The target was a thioredoxin-like domain-containing protein from Paracoccus thiocyanatus. Its site centered on a helical stretch and the neighboring loops, where hydrophobic and charged side chains lay close together. All structures and binding outcomes described here were computed, not measured.

Target: MYKFCRQSFRLKQLSGPWFAALLVLLAGSWGAAAAELRLLMFEQPGCIYCARWDAEIAPQYPLTDEGKAAPLRRLQFRDPVPPELELDRPVTFTPTFVLLDGNVEAGRLEGYPGEDFFWPLLARLIAGTETAH

Starting antibody Fv, numbered sequentially along each chain: VH: EVQLVQSGAEVKKPGESLKISCKGSGYTSTRYYVSWVRQMPGKGLEWMGFILIEYSTTNYAPSFQGQVTISADKSISTAYLQWSSLKASDTAMYYCAREGNYPFEIGLASWGQGTLVTVSS VL: DIQMTQSPSSLSASVGDRVTITCRASQSINDDLAWYQQKPGKAPKLLIYAASSLQSGVPSRFSGSGSGTDFTLTISSLQPEDFATYYCQQSFNNPLTFGQGTKVEIK

Structure prediction before any mutation:
């Protein structure tokens, strides 16, 4: 499990020649990347379960809380995986849905089990990233 | 009881347009797939494509992509199959069929009676 | 395209015989296979879905088996009303191809 969690401390230097040692620690930056979630969908031509997801989920996906939290990015199964992505394991069939936190896999759904199972499974993955932050 | 009733037989000439219909009853949900299946005279069955009526989202067999249009009117539970310019080779029986309880019962559980389309000079 | 090859193309059998029809997919389709019966002048009728699940209202003499690439429809005791053409269909990959059919004739 890869979690993108970054904290930084911001040091503010007060002016004055004898005050140089006064600022040991200032308020850190809590602007570490909020979870920048994205849902990858690995797909290929002829994949019927990909077509079923496209028919059942895709029309409503961007309108849902899940879709707004994790916007969709489609990748072709046979294309090289973009080198910046850190996946836990290779993608071996379609559809495969990978939830990214930044560029790091936070979890995946291998296959499409129908919409009644898709939504709660995705929501569980998204909730898992919230506890990491 | 699920029933699919198709429009009547058609006799057409090459180059004419045609739209045939498949009206469903016995259910109120529009979250079902309707497939169109062609059977040329004396031949086997060919799947042409399906549509999810709720969103009118379609998927075509590659050999039928661009050759026909599958559409739906969910307000009247009706799916359509349409040609802009018929060919003699379009002469066939055309069935509509509805899937059972997807995703657990994938199979064309209910069939229309068929629409015979004859295209001849 | 996944090719579905049925065997035999036709057969003749007597009432009461056990009839076996096979369907081979050109690649694995898991259990995404259905069997249909079609009588002359009629729409097809679903017999079996998911390779082995009996559709509601279908007599128990019909059964399906197999997974992957090799599938079988069995009629345990052929009845006169079973004279028909039988088709397999895969639902794993587009296009959702049918087999070429097996015609069953009663001797």
């Amino acid at each position: 499990m890869y979690k993108f969690c970054r904290q930084s401390f911001r040091l503010k230097q007060l002016s004055g020649p004898w005050f140089a040692a006064l600022l040991v620690l200032l308020a850190g930056s809590w602007g570490a990347a909020a979870a920048e979630l994205r849902l990858l969908m690995f797909e290929q031509p002829g994949c019927i379960y990909c077509a079923r997801w496209d028919a059942e989920i895709a029309p409503q996906y961007p309108l849902t809380d899940e879709g707004k939290a994790a916007p969709l990015r489609r990748l072709q199964f046979r294309d090289p995986v973009p080198p910046e992505l850190e996946l836990d394991r290779p993608v071996t069939f379609t559809p495969t849905f990978v939830l990214l936190d930044g560029n790091v896999e936070a979890g995946r759904l291998e296959g499409y089990p129908g919409e009644d199972f898709f939504w709660p499974l995705l929501a569980r993955l998204i909730a898992g990233t919230e506890t990491a932050h | 009881e699920v029933q699919l009733v198709q429009s009547g037989a058609e006799v057409k000439k090459p180059g004419e347009s045609l739209k045939i219909s498949c009206k469903g009853s016995g259910y109120t949900s529009t979250r079902y797939y309707v497939s169109w299946v062609r059977q040329m005279p004396g031949k086997g069955l060919e799947w042409m494509g399906f549509i999810l009526i709720e969103y009118s989202t379609t998927n075509y067999a590659p050999s039928f992509q661009g050759q026909v249009t599958i559409s739906a009117d969910k307000s009247i539970s009706t799916a359509y199959l349409q040609w802009s310019s018929l060919k003699a080779s379009d002469t066939a029986m055309y069935y509509c069929a509805r899937e059972g309880n997807y995703p657990f019962e994938i199979g064309l559980a209910s069939w229309g009676q068929g629409t015979l389309v004859t295209v001849s000079s | 395209d996944i090719q579905m090859t049925q065997s035999p193309s036709s057969l003749s059998a007597s009432v009461g015989d056990r009839v076996t029809i096979t369907c081979r997919a050109s690649q694995s389709i898991n259990d995404d296979l259905a069997w249909y019966q079609q009588k002359p002048g009629k729409a097809p009728k679903l017999l079996i879905y998911a390779a082995s699940s009996l559709q509601s209202g279908v007599p128990s003499r019909f059964s399906g088996s197999g997974s992957g690439t090799d599938f079988t429809l069995t009629i345990s005791s052929l009845q006169p009303e079973d004279f028909a053409t039988y088709y397999c269909q895969q639902s794993f990959n587009n296009p959702l191809t049918f087999g070429q059919g097996t015609k069953v004739e009663i001797k």

In the starting model, VH R31 and E99 formed salt bridges with target E115 and R52, respectively. VH Y33, L52 and T57 gathered around target A55 and E56, while VH F50 and VL L96 lay against target I48.

The first variant combined VH R31M with VL D32G and L96Y, and it ranked far worse than the start. It could not be docked reliably. Methionine gave up the charge that paired with target E115, glycine removed the side chain hydrogen-bonded to target Y49, and tyrosine added bulk beside target I48. Any of these could have been responsible.

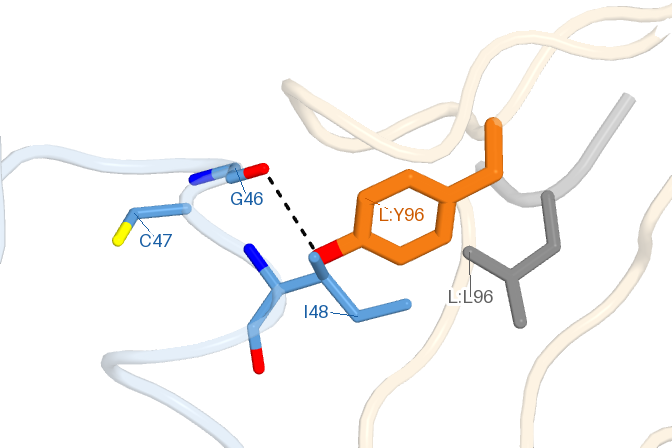
VL L96Y near target G46, C47 and I48, with the old side chain gray, the new one orange and the target blue. Each close-up shows one of several predicted models, with close polar atoms joined by dashes; the text follows the consensus of the predictions, so the two can differ.

VH R31K alone was predicted to be harmless. Lysine kept the salt bridge to target E115, although VH Y55 lost contact with target P59. Either long, positive side chain apparently served here, and the starting design was retained.

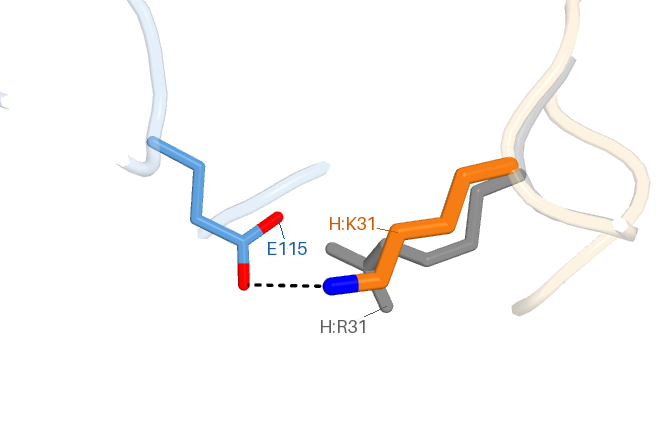
VH R31K beside target E115.

Together, VH Y55N, E99D and Y102D were predicted to be very harmful, and no dependable binding arrangement emerged. The tyrosines had covered target P59, R52 and E56. Small polar replacements offered less surface, and aspartate at VH 99 may have been too short to reach target R52.

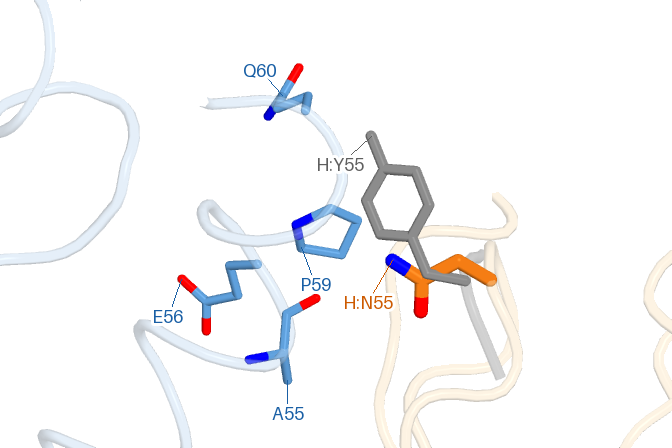
VH Y55N with target A55, E56, P59 and Q60.

VH Y33F with VL F92Y and N93W was predicted to stabilize the complex, and this variant became the best design so far. In CDR-H1, F33 gave up a hydrogen bond to target E56, but its ring now rested on R52 as well as A55 and E56. In CDR-L3, Y92 lay against target Y49, whereas W93 only grazed the loop around target G46. Better packing may have outweighed the lost bond, though no single substitution could be credited.

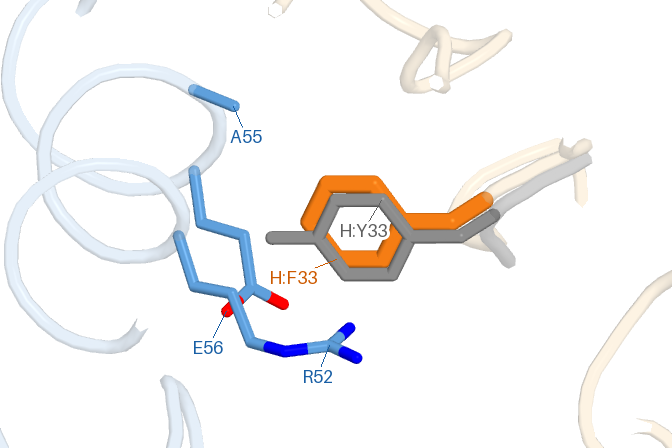
VH Y33F beside target R52, A55 and E56.

VL Y92E was predicted to diminish binding sharply. Glutamate only brushed target G46, I48 and Y49, where tyrosine had packed against Y49. A charged group probably suited this largely nonpolar patch poorly.

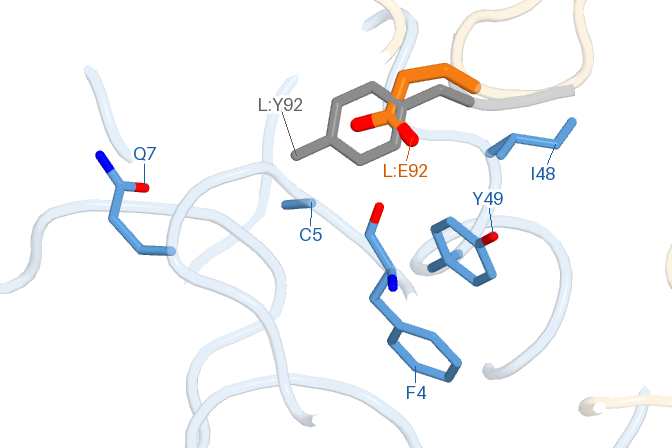
VL Y92E among target F4, C5, Q7, I48 and Y49.

VH L52N was predicted to be helpful and was carried forward. In CDR-H2, leucine had rested on target A55 and E56, whereas asparagine hydrogen-bonded to E56. Nearby, VH Y55 left target P59 for E56 and E115, gaining a hydrogen bond to the latter. An amide likely suited the acidic neighbor better than a hydrocarbon did.

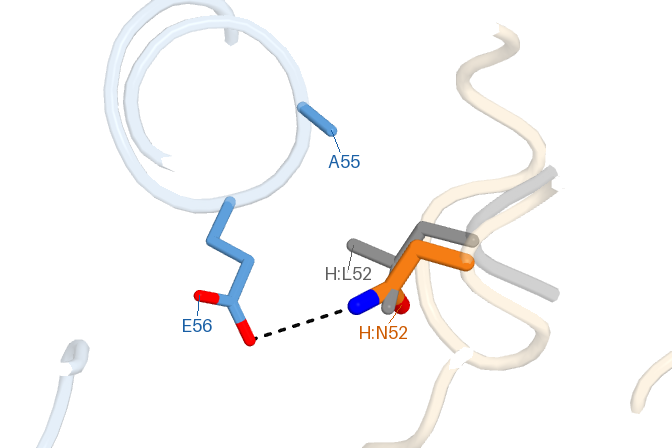
VH L52N beside target A55 and E56.

With VH R31V, the variant was expected to be a much weaker binder. Arginine had both lain against target E115 and paired with its charge, while valine made no lasting contact. VH Y102 also lost its hold on target E56. Given the tolerance for lysine, this position appeared to need reach and positive charge.

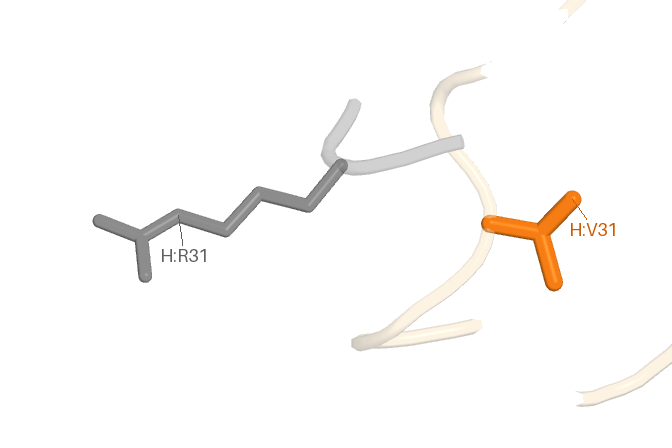
VH R31V, with no target residue close enough to be drawn.

The combination of VH Y55N and P103A with VL S91D ranked far worse than the best design so far and yielded no trustworthy model of the complex. It removed the ring contacting target E56 and E115, replaced the proline resting on target P113 and G114, and put a charge near target I48. The separate effects could not be resolved.

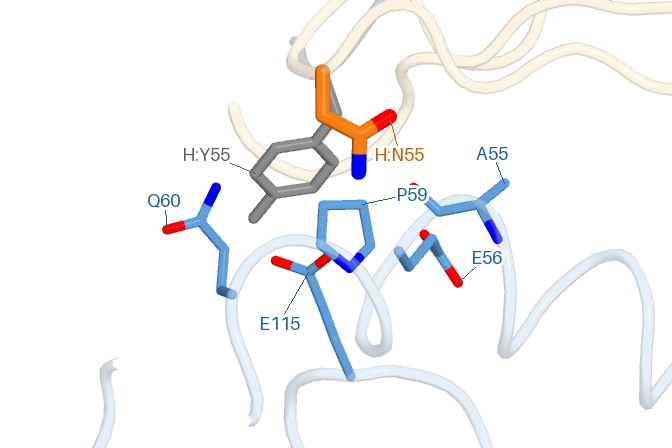
VH Y55N with target A55, E56, P59, Q60 and E115.

VH F33Q, T57A and P103R were together predicted to destabilize the complex. Q33 hydrogen-bonded to target E56 but no longer covered R52 and A55. A57 still touched target A55 but lacked the hydroxyl that had bonded to its backbone, and R103 found no stable partner. VH F50 also left target I48 and R52, so the new hydrogen bond seemingly could not repay the losses.

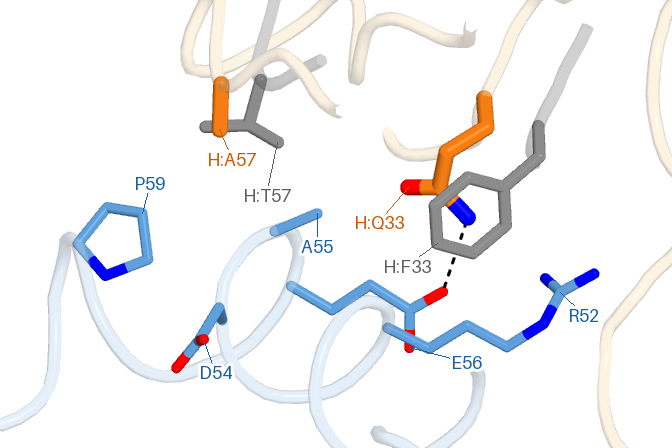
VH F33Q and T57A near target R52, D54, A55, E56 and P59.

VH P103G by itself ranked worse. The CDR-H3 contact with target P113 and G114 disappeared and the Fv shifted. VL Y92 gained contacts with target C5, R6 and I48, but VH N52 and Y102 lost their hydrogen bonds to target E56. Glycine's flexibility may have loosened the loop.

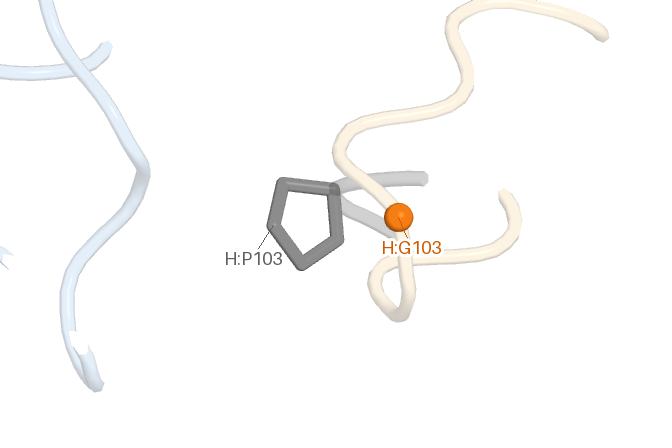
VH P103G, with no target residue close enough to be drawn.

VH Y55F and P103D with VL Y92V were predicted to boost binding, giving a new best design so far. F55 lost the hydrogen bond to target E115 and settled on E56, P59 and Q60. V92 packed against target C5 and formed a backbone hydrogen bond with I48. D103 made no persistent contact, but the Fv shifted, bringing VH F104 onto target P113 and G114 and VL N30 to the backbone of target F4.

The VH N52 and Y102 bonds to target E56 were lost here too. Proline was thus dispensable in this combination, perhaps because the new contacts compensated, although the individual contributions remained unknown.

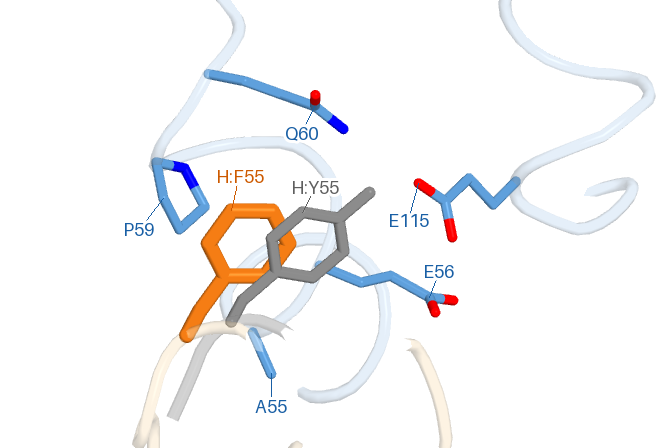
VH Y55F near target A55, E56, P59, Q60 and E115.

VH Y102G with VL V92F and W93N was predicted to diminish binding greatly. By this stage W93 spread across target C5, R6, Q7, Q44, G46 and C47, a surface that asparagine could not cover. F92 touched target K3 but lacked valine's contacts, and VL N30 lost target F4. Neither residue at VH 102 held a steady contact, so the VL substitutions offered the more direct explanation.

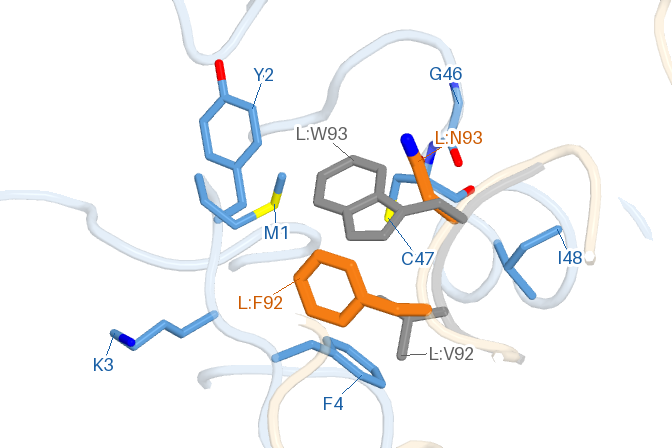
VL V92F and W93N near target M1 to F4 and G46 to I48.

VH R31N and I106L with VL L96K ranked far worse, with no reliable placement on the target. Asparagine could not reproduce the salt bridge to target E115, and lysine brought a charge to hydrophobic target I48. Both seemed likelier causes than the conservative substitution at VH 106, which had been peripheral.

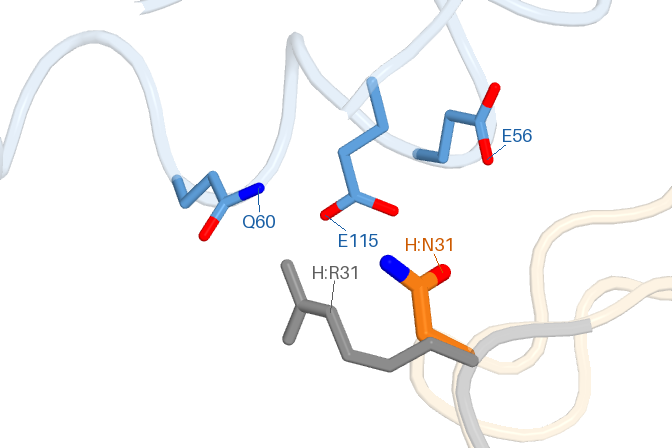
VH R31N with target E56, Q60 and E115.

VL N30G, D32Y and W93N were predicted to destabilize the complex severely. The Fv adopted a different orientation, with Y32 on target F117 and L121. Gone were the N30 bond to target F4, the D32 links to target K3 and Y49, and the broad tryptophan contact. Together these had probably held VL in place.

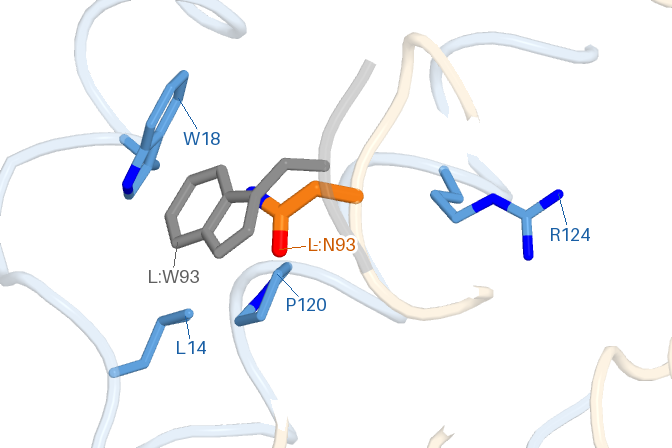
VL W93N near target L14, W18, P120 and R124.

VH F55W was predicted to leave binding essentially unchanged. Tryptophan covered target E56, P59 and Q60 just as phenylalanine had, so the larger ring brought no evident benefit and was not kept.

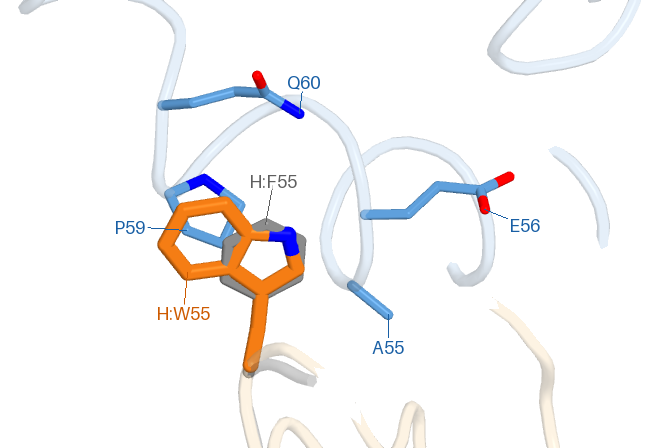
VH F55W beside target A55, E56, P59 and Q60.

The best design overall carried VH Y33F, L52N, Y55F and P103D with VL F92V and N93W. It ranked far better than the start, and its interface was modelled with confidence.

Final design: VH: EVQLVQSGAEVKKPGESLKISCKGSGYTSTRYFVSWVRQMPGKGLEWMGFINIEFSTTNYAPSFQGQVTISADKSISTAYLQWSSLKASDTAMYYCAREGNYDFEIGLASWGQGTLVTVSS VL: DIQMTQSPSSLSASVGDRVTITCRASQSINDDLAWYQQKPGKAPKLLIYAASSLQSGVPSRFSGSGSGTDFTLTISSLQPEDFATYYCQQSVWNPLTFGQGTKVEIK

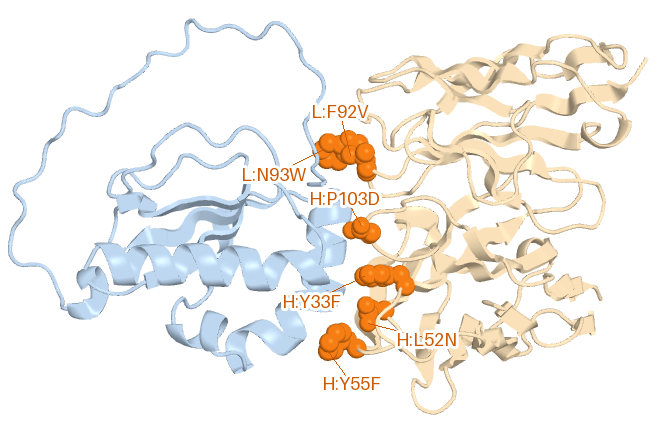
The final complex, with the target pale blue, the binder pale orange and substituted side chains as orange spheres.

For this target, the predictions favored a long, positive side chain at VH 31 facing E115, and aromatic rings at VH 33 and 55 over the helical surface from R52 to Q60. Asparagine was preferred to leucine at VH 52, although its hydrogen bond did not persist. The best model also kept VH E99 paired with target R52, VH T57 bonded to target A55, and VH F104 on the loop around target P113.

On the VL side, the favored combination placed valine at 92, tryptophan at 93 and leucine at 96 around target C5 and G46 to I48, with VL N30 and D32 supplying polar links to target F4, K3 and Y49. The clearest things to avoid were a short, neutral residue at VH 31, glutamate at VL 92 and an isolated glycine substitution at VH 103. Evidence from combined substitutions also argued against small polar replacements for the contacting rings, and against charge beside target I48.